# Side-chain replacements in a minibinder against a Guyparkeria HD/PDEase domain-containing protein

Target, an HD/PDEase domain-containing protein from Guyparkeria: MTTTASSPIDFFASHPSLVVRDALNLAIAAHEGQVRRYTGEPFVLHPVAVAHLVAAYERDPLVLAAALLHDVVEDTEVTAADLASRFPASVVRMVLSLTNPSRPDDGDRTARKAIDHAHVAQADPRAQTIKYADVYLNVQSIARHDPDFAKRVYLPQKASLIRRLSRGHPVLRRRVRESIDALMDQLLAD

Starting minibinder: DEEEHLEELQRILRKYGFDIDDLGDDDDDDDDRVDLRKLEDSPNYKKIMAEIRAYYRRVLALHR

Here is the predicted structure of the unmutated complex.
Amino acid sequence: MTTTASSPIDFFASHPSLVVRDALNLAIAAHEGQVRRYTGEPFVLHPVAVAHLVAAYERDPLVLAAALLHDVVEDTEVTAADLASRFPASVVRMVLSLTNPSRPDDGDRTARKAIDHAHVAQADPRAQTIKYADVYLNVQSIARHDPDFAKRVYLPQKASLIRRLSRGHPVLRRRVRESIDALMDQLLAD
Amino acid sequence: DEEEHLEELQRILRKYGFDIDDLGDDDDDDDDRVDLRKLEDSPNYKKIMAEIRAYYRRVLALHR
């Protein structure tokens, strides 16, 4: 029983803002049937964890809603039009700035990531803060579960991305850079 | 506990002839996501998803 502090899900399910509660409910419904490959956990726990980390840096309920929803267009059948019918324009705009525009036929991984990084580099500062939280949590997971890929590809690419994303919350940006550096040092010492 | 969810997911899938290792969309490097709705053409899809939903609703309730 987790009783000492509310869980991230409970934090948003009981949030005083309706837009936050609505975003959580859509994220849960949209990600239903999606799981994490290495742990078998419900996939929706990832955007919830991202939003919970963002909540330490941003109070605006519209930013928290965008964090909860940041993968729904990318990873589910939810469309930009679906979001626009249910959420304020600023939420939709932040989600779309965090939705990768590249397609499989745009080239190899390097070419597609260049397109995606350029897209998010134009995002509003608070959307960049959401991306910092997303990267922070993903680098921990990838380094743990696929250290060779993390060392060869993922950490260098995310270090490059974070360097381009200079407009988000500076404390979280520094945490992400330091985490990437520490993880790379650990993996290279092996 | 750390492998509890993966073991239960694998138990459900194997009951109907599937294996989680065959369902990943390899090369998604950001989130290690597997979408079980890709099983929609299986004759047992409704049964599989009913068990998956029942289990994961309990999992989510534990995270509240």

Every structure and every effect on binding described here is a computed prediction, not a measurement.

## The helices beside target residues 33 to 41

Binder Leu36, in helix 2, touches target Gly33 and Val35. After Leu36Val, how well does the mutant bind?

Better than before, the prediction says, so it becomes the parent sequence. Valine keeps the backbone hydrogen bond to Gly33 but no longer reaches Val35, while binder Tyr55 gains a hydrogen bond to the backbone of target Gly40. The shorter side chain may let the helices settle differently.

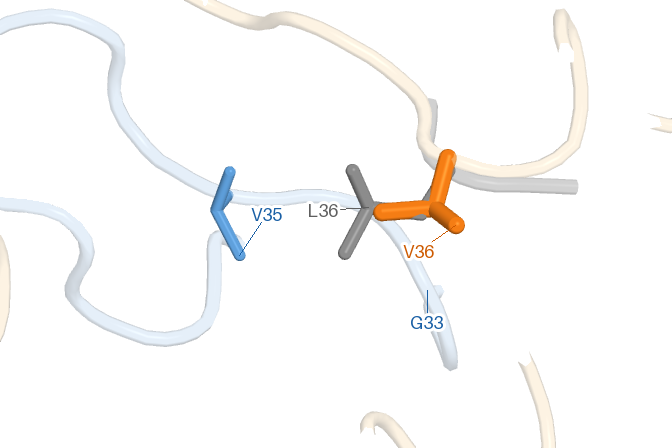
Leu36Val beside target Gly33 and Val35, with the old side chain gray, the new one orange and target residues blue. Throughout, dashed lines are the polar contacts of just the one model drawn; the text goes by what most predictions agree on, which may be fewer bonds.

Binder His5, in helix 1, rests against target Glu41. Would you expect His5Lys to loosen the binder's hold?

No, the predicted hold is unchanged, and His5 stays. Lysine adds a salt bridge with Glu41, but such pairs often barely repay the cost of displacing water.

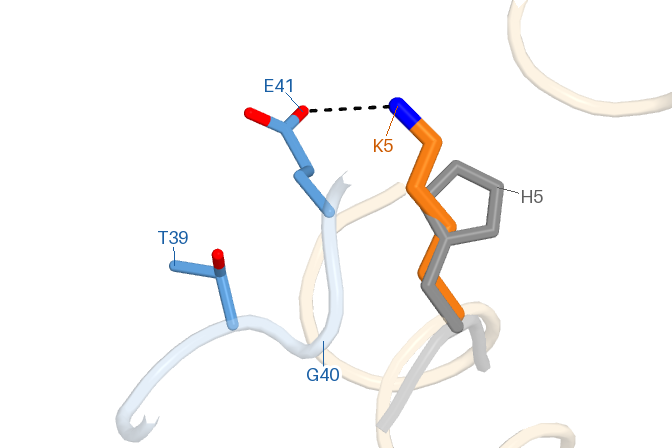
His5Lys with target Thr39, Gly40 and Glu41.

## The binder's acidic loop

In this loop, Gly24 grazes target Arg37, and Asp29 touches target Phe149 and forms salt bridges with Arg109 and Lys113. Binder Asp31 meets target Phe43, close to the target's Asp71 and Asp75. Does Gly24Ala+Asp29Pro+Asp31Ser improve complementarity?

Yes, predicted binding improves, and all three replacements enter the parent sequence. Ala24 leans on Arg37, Pro29 keeps only the Phe149 contact, and Ser31 has no steady partner. Relief of charge repulsion or a stiffer loop could outweigh the lost salt bridges, though no single replacement can be credited.

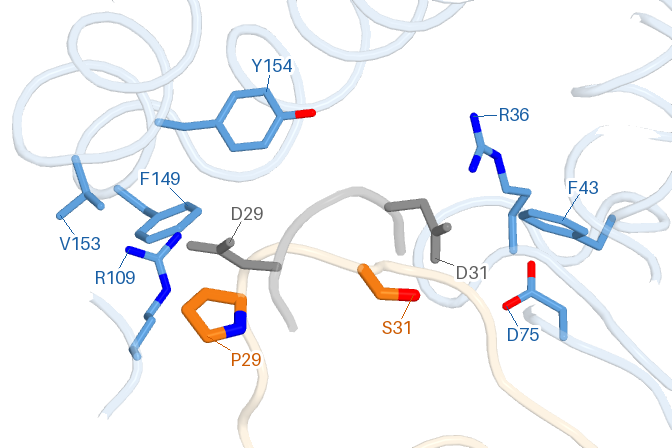
Asp29Pro and Asp31Ser among target Phe43, Asp75, Arg109 and Phe149.

Binder Ile20, earlier in the loop, lies against target Arg37. Does Ile20Leu make the association less stable?

No, modelled stability is about the same, and the parent sequence stands. Leucine hardly reaches Arg37, suggesting that this contact matters little.

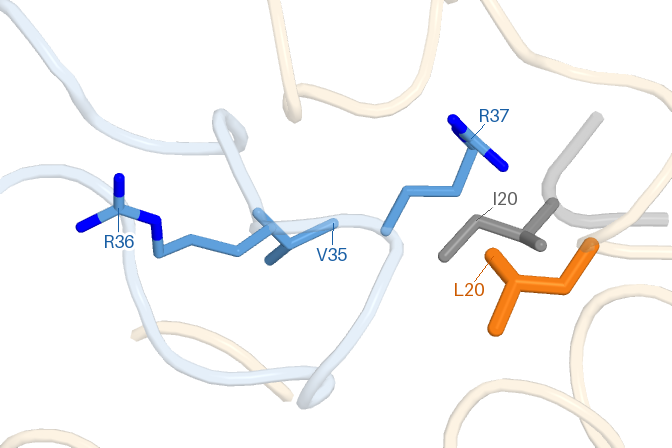
Ile20Leu near target Val35, Arg36 and Arg37.

Binder Gln10, in helix 1, has no steady target contact, whereas loop residue Arg33 touches target Gln34 and Phe43 and forms a salt bridge with Asp75. What does Gln10Ile+Arg33Val do to the interaction?

It is predicted to loosen it, and the mutant is dropped. Ile10 also lacks a partner, and Val33 retains Gln34 and Phe43 but loses Asp75. The missing bridge may matter in this setting, but the two replacements cannot be separated.

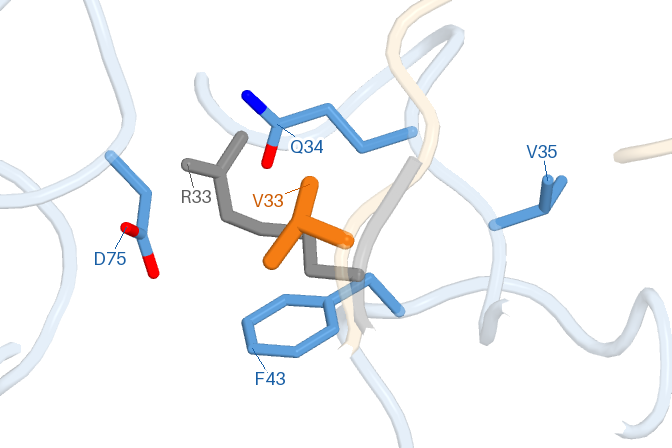
Arg33Val with target Gln34, Phe43 and Asp75.

Binder Pro29 sits against target Phe149. After Pro29Tyr, how well does the mutant bind?

About as well as before, by prediction, so proline stays. Tyrosine touches target Ile142 and Phe149 and hydrogen-bonds to Asp146 and, through a backbone contact, Arg109. These gains may only offset the loss of proline's rigidity.

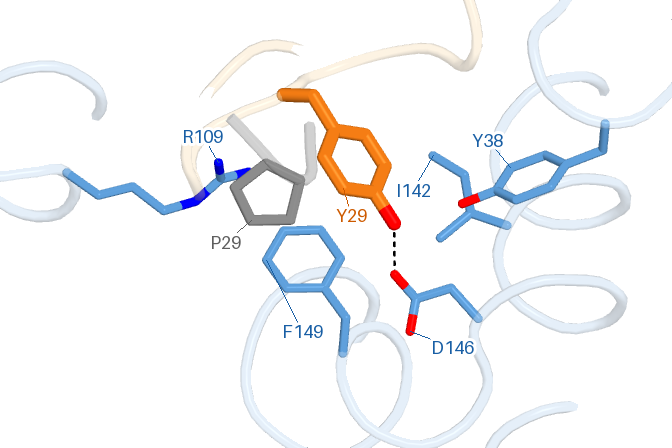
Pro29Tyr among target Arg109, Ile142, Asp146 and Phe149.

## The binder's C-terminus

Binder Arg64 forms a salt bridge with target Asp10. Would you expect Arg64Glu to loosen the hold?

Yes, the computed hold loosens, and arginine is retained. Glutamate touches target Ile9 but loses the bridge, and binder Leu60 parts from target Val44. A negative charge probably fits poorly near Asp10.

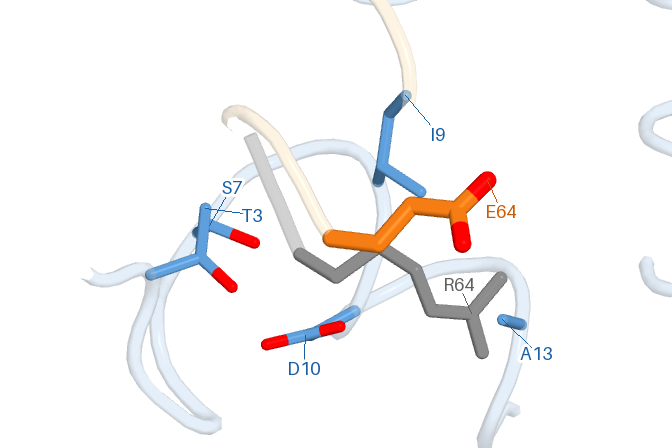
Arg64Glu beside target Ser7, Ile9 and Asp10.

## Around target residues 31 to 44

Binder Asp32, in the acidic loop, forms a salt bridge with target Arg36, touches Tyr38 and shares a backbone hydrogen bond with Arg37. Does Asp32Tyr improve complementarity?

No, predicted binding becomes far worse, and aspartate stays. Tyrosine preserves the backbone bond and touches target Tyr38 and Ile142, but loses Arg36. The site seems to need a small acidic partner for that arginine, a role a bulky neutral ring cannot fill.

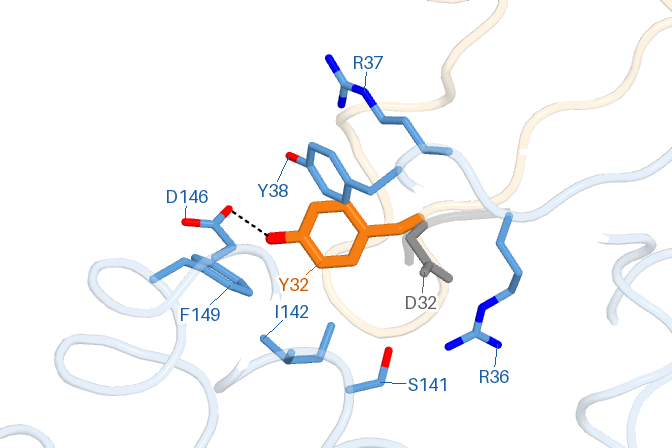
Asp32Tyr among target Arg36, Arg37, Tyr38 and Ile142.

Binder Leu6, in helix 1, rests on target Thr39 and bonds to its backbone, while binder Arg33 pairs with target Asp75. Does Leu6Gly+Arg33Val make the association less stable?

Yes, the modelled association is less stable, and neither replacement is kept. Gly6 retains only the backbone hydrogen bond, and Val33 again loses Asp75. Glycine may also weaken the helix, though each replacement's share is unknown.

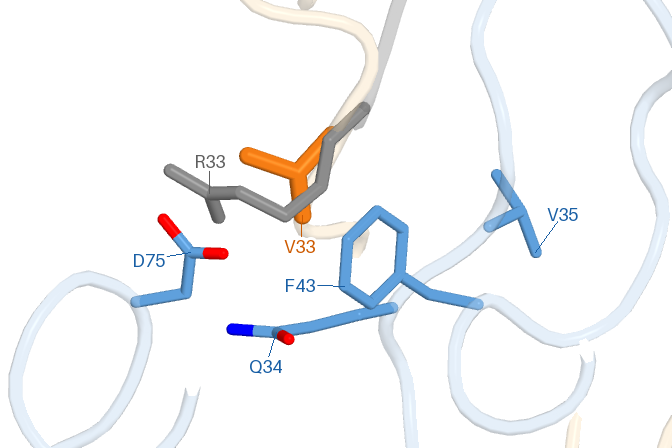
Arg33Val beside target Gln34, Val35, Phe43 and Asp75.

Binder Ile20 touches target Arg37. Binder Tyr56, in helix 3, contacts target His31, Glu32, Pro42 and Val44 and hydrogen-bonds to the backbones of Ile28 and Glu32. What does Ile20Leu+Tyr56Ala do to the interaction?

It tightens the predicted interaction, and both replacements join the parent sequence. Ala56 touches only Pro42 and Leu20 grazes Arg37, but binder Ile52 now reaches target Val35, and the acidic loop gains contacts with target Arg109 and Arg112. Since Ile20Leu alone is neutral, Tyr56Ala is the likely cause. A small, helix-favoring residue may let helix 3 seat better.

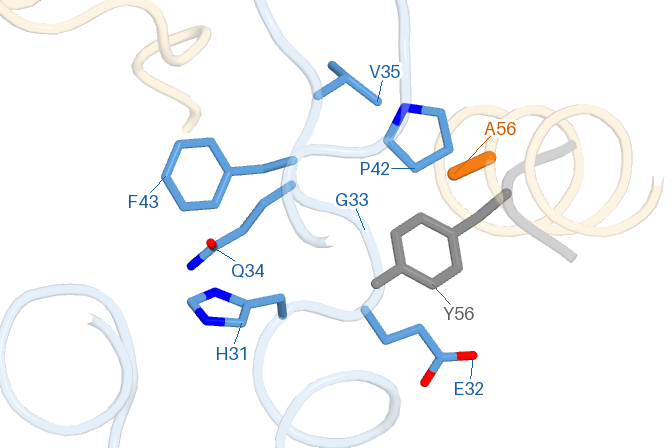
Tyr56Ala with target His31, Glu32 and Pro42.

## The helix surfaces and the loop's charged partners

Binder Ala54, in helix 3, makes no lasting target contact. After Ala54Glu, how well does the mutant bind?

It is expected to bind about as well as before, and alanine stays. Glutamate finds no partner either, which probably explains the indifference.

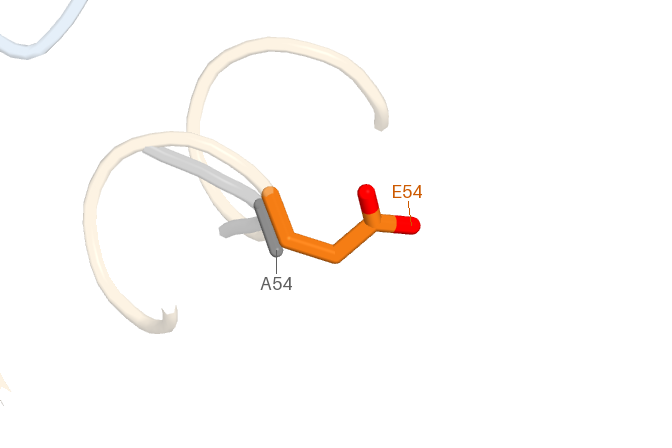
Ala54Glu, with no target residue close enough to draw.

Binder Glu8 and Glu40, in helices 1 and 2, lack steady target contacts, while Arg33 engages target Phe43 and Asp75. Would you expect Glu8Asp+Arg33Val+Glu40Lys to loosen the hold?

No, the predicted hold is unchanged, and the parent sequence stands. Val33 touches target Gln34 and Phe43, and binder Asp35 gains a hydrogen bond to Gln34, perhaps compensating for the lost Asp75 bridge. That bridge's value apparently depends on the surrounding sequence.

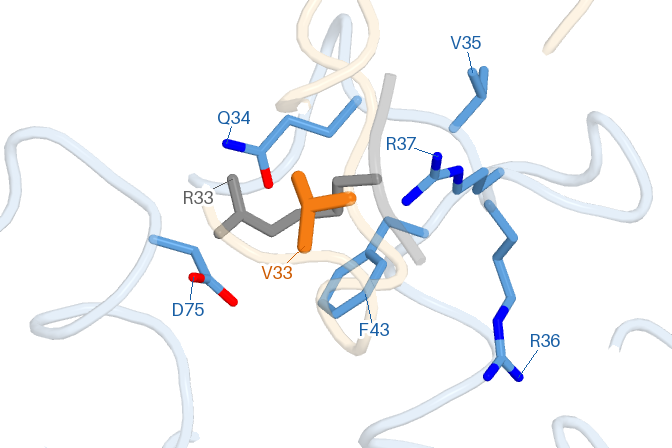
Arg33Val among target Gln34, Arg36, Phe43 and Asp75.

Binder Glu8 has no regular partner on the target. Does Glu8Asp alone improve complementarity?

No, computed binding is unchanged, and glutamate stays. Aspartate carries the same charge and likewise makes no steady contact, so the target probably senses little difference.

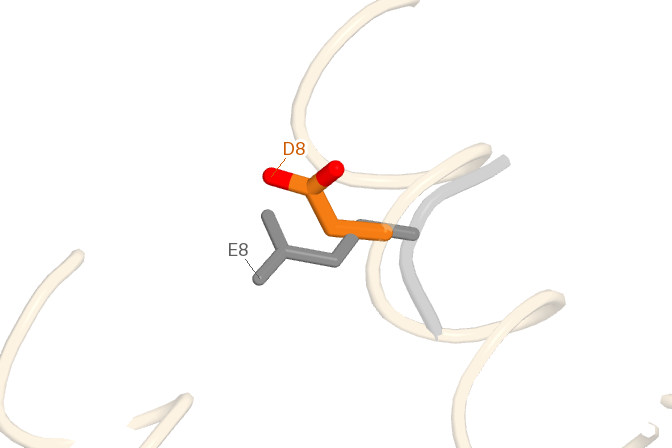
Glu8Asp, with no target residue near enough to show.

Binder Ala24 touches target Arg37, Pro29 touches target Arg109 and Phe149, and Arg53, in helix 3, touches target Glu32. Does Ala24Asp+Pro29Asp+Arg53Lys make the association less stable?

Yes, predicted stability falls, and the mutant is discarded. Yet every new residue forms salt bridges: Asp24 with Arg37, Asp29 with target Arg109 and Lys113, and Lys53 with Glu32. The Phe149 contact disappears, and binder Asp30 loses target Arg109 and Tyr154 while finding other partners. Extra charge and flexibility in an already acidic loop may cost more than the bridges return, though no replacement is isolated.

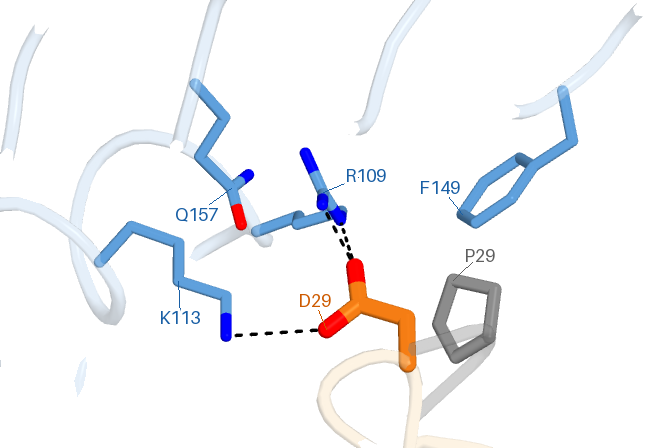
Pro29Asp near target Arg109, Lys113 and Phe149.

Neither binder Glu8 nor loop residue Asp21 steadily touches the target. What does Glu8Asp+Asp21Gln do to the interaction?

Nothing notable; the predicted interaction holds, and the parent sequence stays. Binder Pro29 slips away from target Arg109, but neither new side chain engages the target, which likely explains the tolerance.

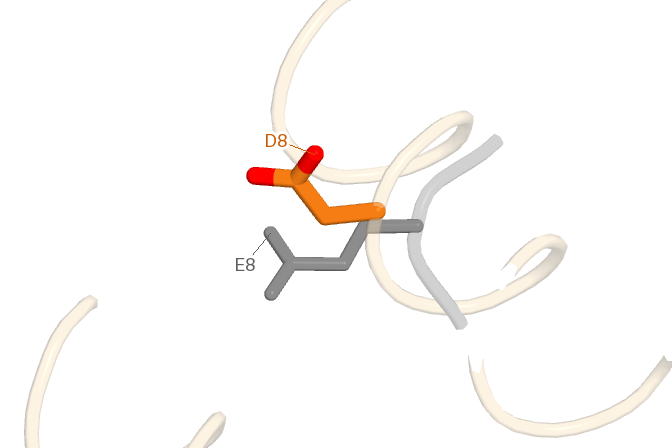
Glu8Asp, with no target residue within drawing distance.

## The interface as a whole

The best design carries Ile20Leu+Gly24Ala+Asp29Pro+Asp31Ser+Leu36Val+Tyr56Ala. It is predicted to bind far better than the starting minibinder, with a confidently modelled interface.

Its sequence: DEEEHLEELQRILRKYGFDLDDLADDDDPDSDRVDVRKLEDSPNYKKIMAEIRAYARRVLALHR

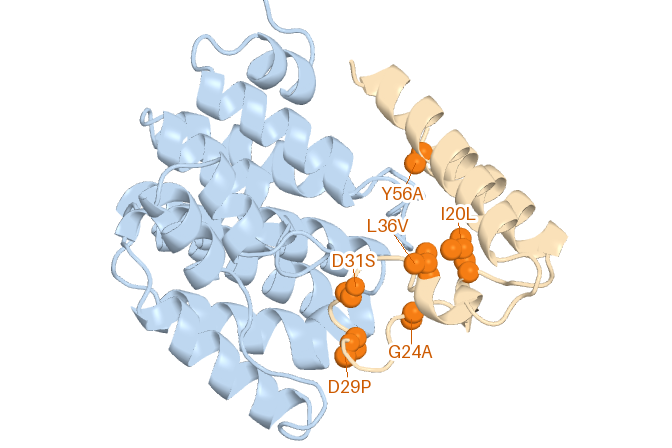
The final complex, with the target pale blue, the binder pale orange and side chains that differ from the start as orange spheres.

What does this target want from a binder? The predictions favor a loop whose Asp32 and Val34 make backbone hydrogen bonds with target Arg37 and Val35. The clearest side-chain preference is for aspartate at binder position 32, facing target Arg36. Binder Asp30 pairs with target Arg109 and Lys113, and binder Arg33 with target Asp75, although that arginine is dispensable in one combination. Uncharged residues at binder positions 24, 29 and 31 are favored as a group, with proline or tyrosine at 29 against target Phe149.

On the helices, the predictions favor compact side chains at binder positions 36 and 56. Nonpolar contacts run from binder Leu6 to target Tyr38 and Thr39, from binder Leu9, Ile52 and Tyr55 to target Val35, and from binder Ala56, Val59 and Leu60 to the target's Pro42, Val44 and Leu45 patch. At binder position 64, arginine is preferred to glutamate.

The predictions argue against a bulky ring at binder position 32, against combining Leu6Gly or Gln10Ile with Arg33Val, and against adding charges merely to collect salt bridges.